Point mutations in a minibinder against a bacterial putative pterin-4-alpha-carbinolamine dehydratase

Target sequence: MKPTKLNLQEIDLRMLELNTATDQSWQLQGDKLTATYKFSDFPQAFAFMTAVAIHAEKINHHPDWSNAYNKVSFSLSTHEIGGISNLDFVLAEEIRKLAEVFSCN

Starting binder sequence: SDPEVEAYLGQIDFSGIDPGDVEEFKEILREIWNKFPDEAIRRVLRGFMAQLKQTAKQNFQAALSTLRYLRLLVPLLQ

Backbone model:
Amino acid sequence: MKPTKLNLQEIDLRMLELNTATDQSWQLQGDKLTATYKFSDFPQAFAFMTAVAIHAEKINHHPDWSNAYNKVSFSLSTHEIGGISNLDFVLAEEIRKLAEVFSCN
Amino acid sequence: SDPEVEAYLGQIDFSGIDPGDVEEFKEILREIWNKFPDEAIRRVLRGFMAQLKQTAKQNFQAALSTLRYLRLLVPLLQ
Repeated sequence: MKPTKLNLQEIDLRMLELNTATDQSWQLQGDKLTATYKFSDFPQAFAFMTAVAIHAEKINHHPDWSNAYNKVSFSLSTHEIGGISNLDFVLAEEIRKLAEVFSCN
Repeated sequence: SDPEVEAYLGQIDFSGIDPGDVEEFKEILREIWNKFPDEAIRRVLRGFMAQLKQTAKQNFQAALSTLRYLRLLVPLLQ
């Protein structure tokens, strides 16, 4: 999938879809999509990161991210287009779905 | 059983680790490998096993915990 740069109206609509009633983690900060997820321990955070890495490799779009013990932070953008693309939202939506596996319902 | 995953498992030194935990580790790894024949997943599992070849005794419990969690996530990657 090739990245397509999104305008502000497109970003606003995709942000509404990305943030659900039970997970409002995502923010637009400058030209980046950001979120922080907290897990029960480091193995849970690492398994989550491993799953995200697998997805990122499948779509050939990789996050700028960090991990501190049980916390994983994301700062998504697309360097080649100088902003936020459809791929940033594809990745963010999957990150949300993977994180939901470890949420109590 | 896939010969590649068995060859990798045979290279890991599980000495000094509880046999029940070793069996659970192998079962989970085989399950993921065989149920999800996705090359990206397999490349990640190969890297995971390569790491354990060098550090299994030191890191085994964390690795087993990671595999338990990963088993829950992998179906969503299809």

All structures, and the effects of every sequence change, were inferred from computational prediction and were not measured.

1. The A40F mutant was predicted to bind the target less tightly than the incumbent, which was the starting design. Ala40, in the binder's third helix, had rested against target Lys58. With phenylalanine there, the complex could not be modelled reliably. A rigid ring may have been too bulky for a place that had held only a methyl group. Ala40 was kept.

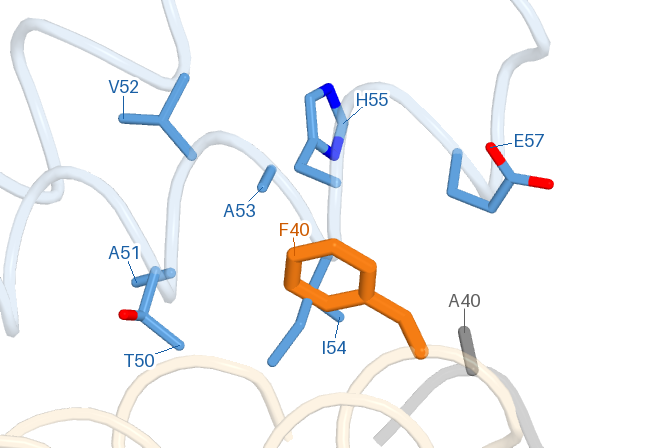
A40F overlaid on the earlier pose near target Ile54, His55 and Glu57, with the old side chain in gray, the new one in orange and target residues in blue. Each close-up shows one of several predicted models, with close polar atoms joined by dashes; the discussion ignores those that don't recur across predictions.

2. Owing to L70Y, the modelled complex weakened. Leu70, in the binder's fourth helix, had lain against target Thr50, whereas the mutant had no dependable binding geometry. Tyrosine is longer, flatter and more polar than leucine, and probably suited this contact less well than a compact hydrocarbon side chain. The mutation was discarded.

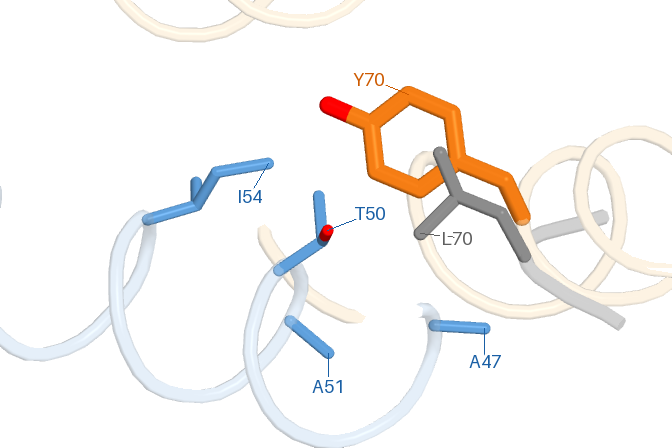
L70Y with target Ala47, Thr50, Ala51 and Ile54.

3. When the binder carried L70T, its complex with the target was expected to form less readily. The arrangement of the two proteins became uncertain, so no contact could be assigned to binder Thr70. Threonine is shorter than leucine and bears a hydroxyl, which likely left less nonpolar surface to cover target Thr50. Leu70 remained.

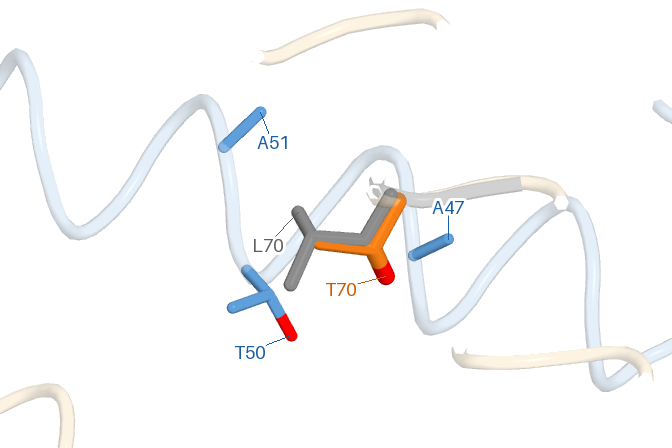
L70T with target Ala47, Thr50 and Ala51.

4. Against the incumbent, the Y69F mutant lost on predicted affinity. Tyr69, in the binder's fourth helix, had spread across target Pro43, Gln44, Ala47 and Phe102. Phenylalanine kept the ring and removed only the hydroxyl, yet no reliable complex emerged. This suggested a role for the hydroxyl, although no hydrogen bond had been identified to account for it. Tyr69 was retained.

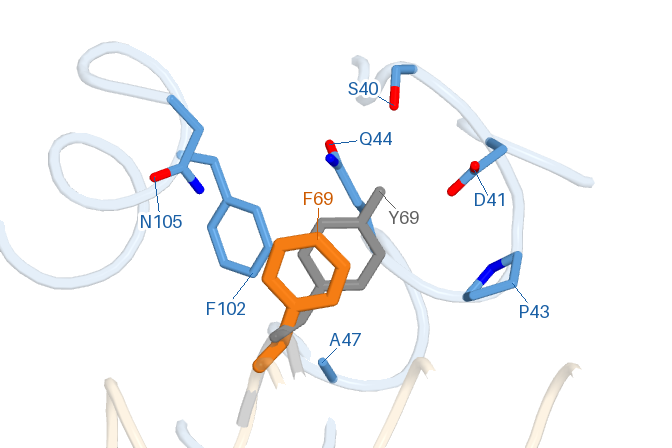
Y69F with target Pro43, Gln44, Ala47, Phe102 and nearby residues.

5. The L70E mutant was expected to bind more weakly than the incumbent. Glutamate replaced the binder leucine that met target Thr50, and the binder could no longer be placed with confidence. Burying a carboxylate is costly without a partner to compensate for the lost water. As with tyrosine and threonine, added polarity appeared unwelcome here, and the mutation was dropped.

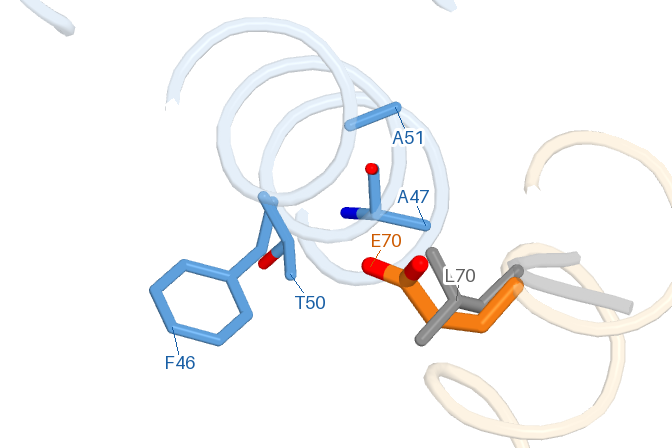
L70E overlaid on the earlier pose, with target Phe46, Ala47, Thr50 and Ala51.

6. D38T weakened the predicted complex. Asp38, in the loop before the binder's third helix, had formed a salt bridge with target Lys58. Neutral threonine cannot supply that charge pairing, and the mutant's placement was unresolved. The starting interface may have relied on the bridge, though an effect on the loop's shape was also possible. Asp38 stayed.

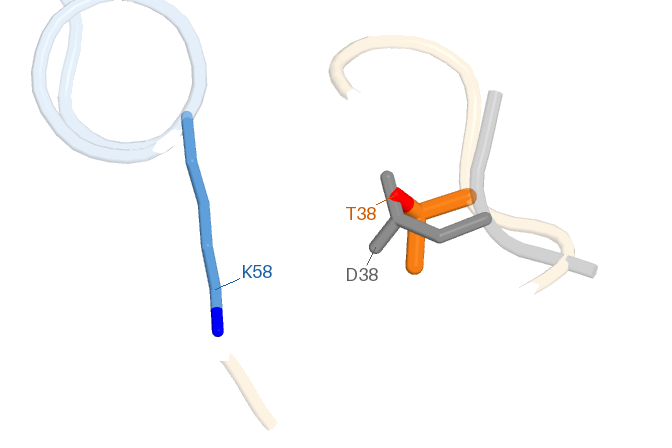
D38T with target Lys58.

7. With R43L in the binder, the complex was predicted to form less readily. Arg43, in the third helix, had only grazed target Glu57, and the leucine mutant gave no trustworthy model of the complex. So faint a contact did little to explain the result, although removing a positive charge near a glutamate may have cost some longer-range attraction. Arg43 was kept.

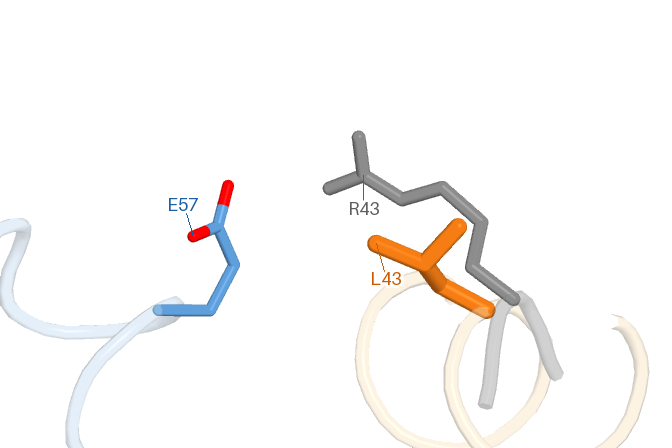
R43L overlaid on the earlier pose, with target Glu57.

8. The Y69L mutant fell behind the incumbent in computed affinity, and its binding geometry was uncertain. Leucine lacks both the ring and the hydroxyl of the binder tyrosine that had reached from target Pro43 and Gln44 to Phe102. Since phenylalanine had also fared worse, hydrophobicity alone seemed insufficient, and the site apparently favored tyrosine's full length or polar tip. The mutation was rejected.

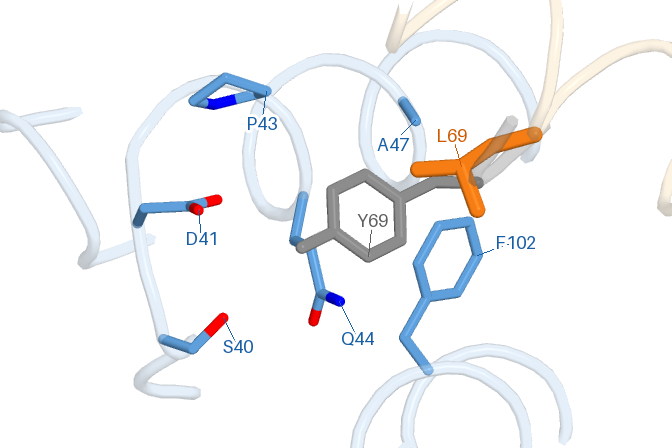
Y69L with target Pro43, Gln44, Ala47, Phe102 and nearby residues.

9. The L73H mutant was predicted to hold the target less tightly than the incumbent. Leu73, in the binder's fourth helix, had nestled among target Ala47, Ala51, Leu98, Val101 and Phe102, an entirely nonpolar patch. With histidine, no well-defined complex was obtained. These side chains offer no hydrogen-bonding partners for an imidazole ring, which plausibly explained the loss. Leu73 was retained.

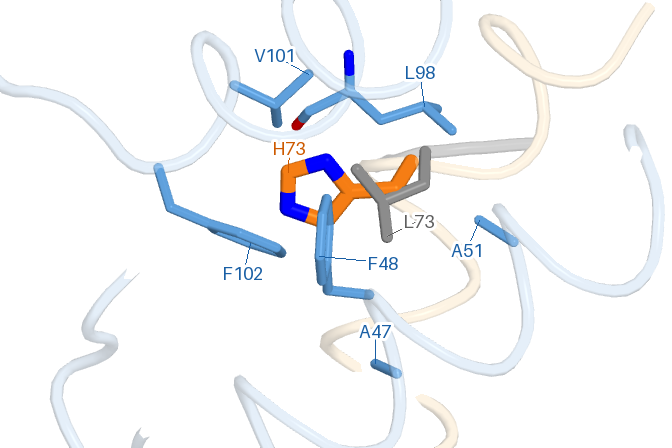
L73H overlaid on the earlier pose, with target Ala47, Phe48, Ala51, Leu98, Val101 and Phe102.

10. Owing to I41Y, the modelled complex strengthened greatly. Ile41, in the binder's third helix, had touched target Ile54, while Tyr41 lay against target Lys58, where an aromatic ring can cover the hydrocarbon stem of lysine and leave its charge exposed. Other contacts shifted as well. Binder Phe36 came onto target Ile54, and binder Val44 gained target Ala53 and Glu57. Binder Asp38 lost its salt bridge to Lys58, and binder Leu73 left target Ala47. The gain probably reflected this wider repacking, in which the salt bridge was no longer needed. I41Y became the incumbent.

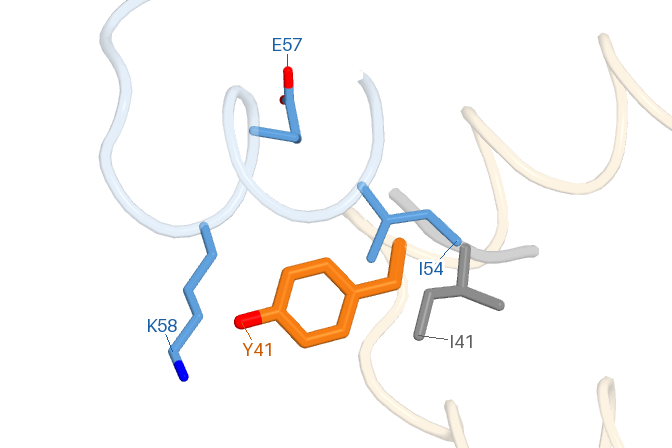
I41Y with target Ile54, Glu57 and Lys58, the old binder overlaid on the new pose.

11. When L70Q was added, the complex was expected to form far less readily. In the incumbent, binder Leu70 contacted target Thr50 and Ala51. Gln70 kept Thr50 but exchanged Ala51 for Ala47, which binder Leu73 also touched again. The amide thus reached the target, but presumably paid for burial against a largely nonpolar surface. Every replacement tested at position 70 was more polar than leucine and fared worse, so Leu70 was kept.

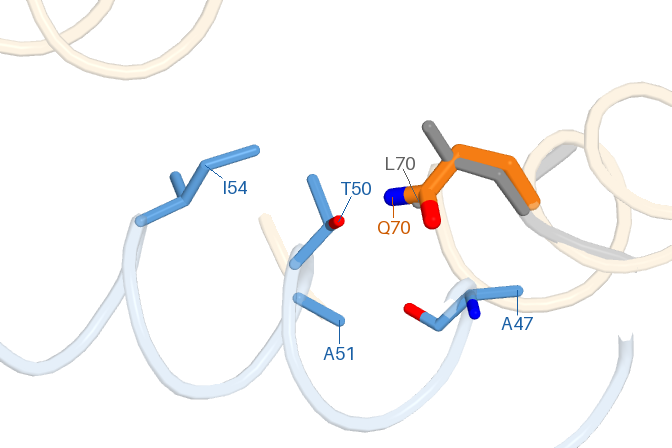
L70Q with target Ala47, Thr50, Ala51 and Ile54.

12. Against the incumbent, the L72A mutant roughly tied on predicted affinity. Leu72, in the binder's fourth helix, made only glancing contact with target Val101 and Phe102, and alanine did the same. Unlike neighboring Leu73, it appeared to lie at the rim of the patch, where a large side chain contributed little. The mutation was not carried forward.

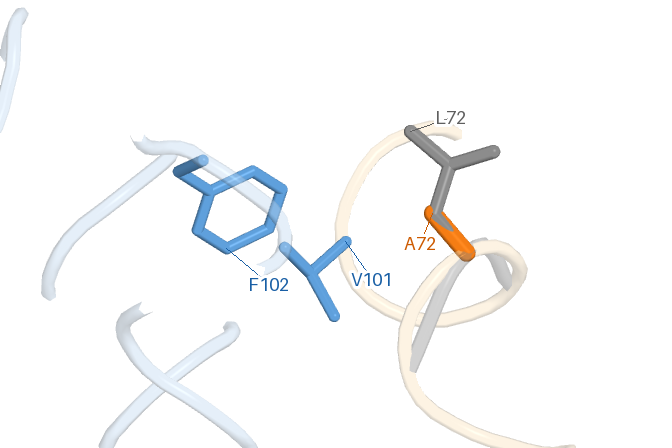
L72A with target Val101 and Phe102.

13. The T55I mutant was predicted to bind more tightly than the incumbent. Binder Thr55, in the third helix, had made no consistent contact with the target, whereas Ile55 settled against target Phe46. Replacing a hydroxyl-bearing side chain with a hydrocarbon may have provided a better neighbor for that aromatic ring. The mutation was adopted, making I41Y/T55I the incumbent.

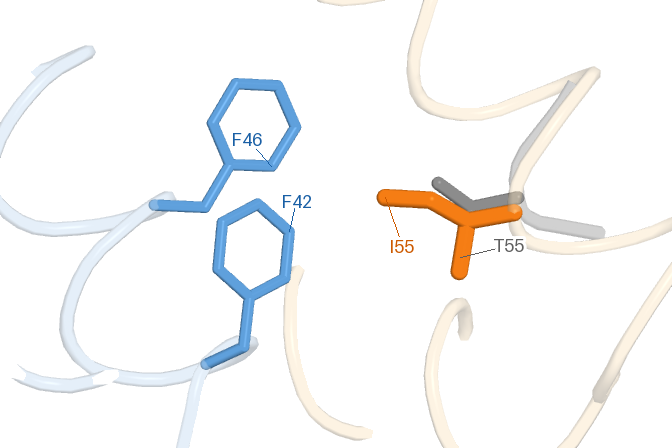
T55I with target Phe42 and Phe46.

14. After I55A, the modelled complex stayed about as strong as before. Binder Ala55 gave up the contact that isoleucine had made with target Phe46, so that contact alone could not explain the preceding gain. Isoleucine and alanine both lack threonine's hydroxyl and both suit a helix better, and either property might have mattered. With no clear advantage for alanine, Ile55 remained.

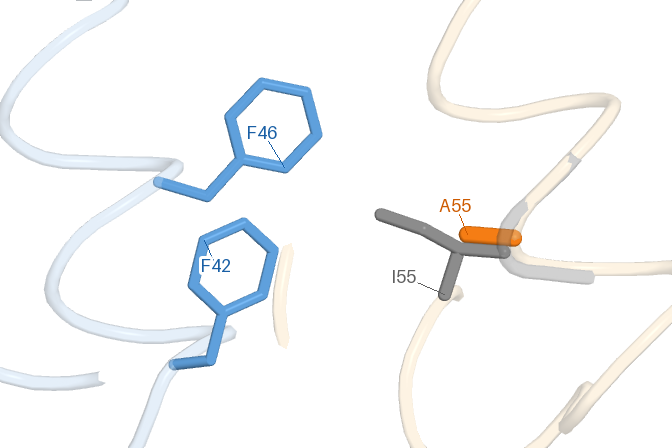
I55A with target Phe42 and Phe46.

15. With T66V in the binder, the complex was expected to form about as readily. Thr66, in the fourth helix, sat against target Pro43, Phe46 and Ala47, and valine preserved these contacts. The two side chains are similar in size and both branch at the beta carbon, so shape seemed to matter more here than the hydroxyl. Thr66 was kept.

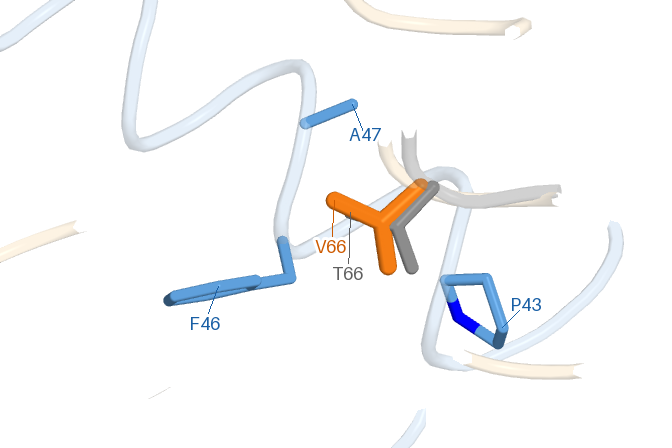
T66V with target Pro43, Phe46 and Ala47.

16. Against the incumbent, the T66L mutant lost heavily on predicted affinity. Binder Leu66 still met target Pro43, Phe46 and Ala47, but farther along the interface binder Tyr41 lost a contact it had with target Glu57 in the incumbent. Leucine extends farther from the backbone than threonine or valine, and may have nudged the binder out of its close fit. The mutation was discarded.

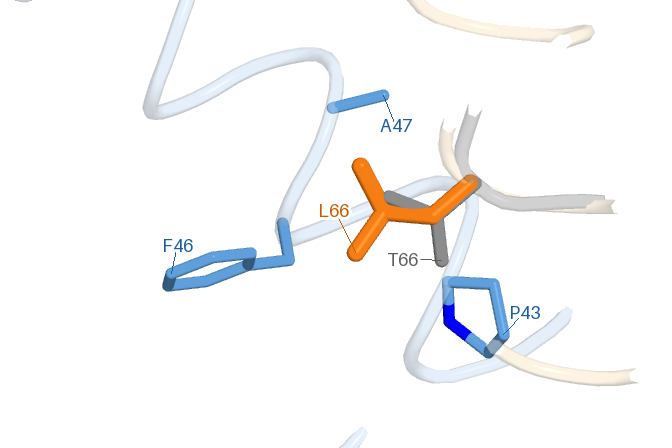
T66L with target Pro43, Phe46 and Ala47.

17. The T66F mutant was predicted to bind far less tightly than the incumbent. Binder Phe66 kept target Pro43, Phe46 and Ala47 and also reached Thr50, but the wider contact did not compensate. Together with the valine and leucine results, this suggested that the site had room for a small branched side chain and little more. Thr66 was retained.

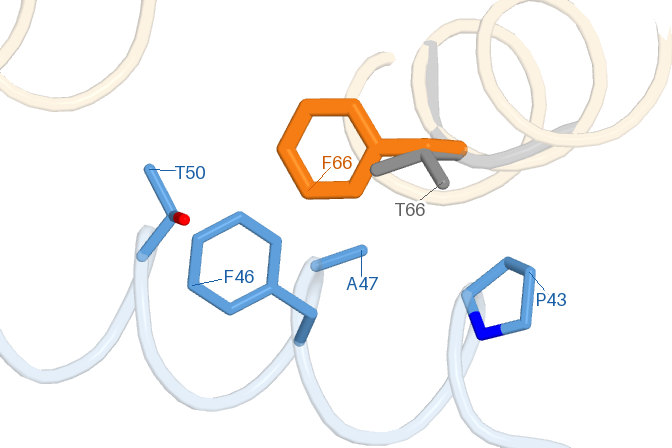
T66F with target Pro43, Phe46, Ala47 and Thr50.

The best design overall was I41Y/T55I, which had a confidently modelled interface and was predicted to bind far more tightly than the starting design.

Final binder sequence: SDPEVEAYLGQIDFSGIDPGDVEEFKEILREIWNKFPDEAYRRVLRGFMAQLKQIAKQNFQAALSTLRYLRLLVPLLQ

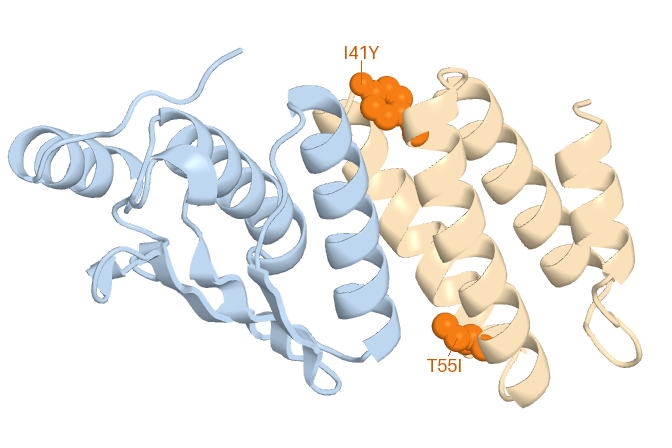
The final complex, with the target in pale blue, the binder in pale orange and the side chains that differ from the start as orange spheres.

The predictions favored a binder that covered the target's largely nonpolar helical surface with two helices. On the binder's fourth helix, the preferred residues were a small beta-branched threonine or valine at 66 against target Pro43, Phe46 and Ala47, tyrosine at 69 against Pro43, Gln44 and Phe102, leucine at 70 against Thr50 and Ala51, and leucine at 73 against Ala51, Leu98, Val101 and Phe102. Binder Leu76 and Leu77 extended this surface around target Leu98 but were not varied.

On the third helix, the large predicted gain came from tyrosine at 41, which in the final model lay across target Ile54, Glu57 and Lys58. Binder Phe36 and Val44 also covered Ile54, while binder Phe48 and Gln51 met target Phe46, though none of these was mutated. Position 55 accepted nonpolar isoleucine or alanine, and peripheral position 72 tolerated alanine.

The predictions disfavored polar or charged side chains at binder positions 70 and 73, larger ones at 66, and replacement of Tyr69 by phenylalanine or leucine. A40F, D38T and R43L were also unfavorable, but were tested only before I41Y rearranged the nearby contacts. Overall, the models favored side chains matched to each site in size and polarity over those that simply touched more of the target.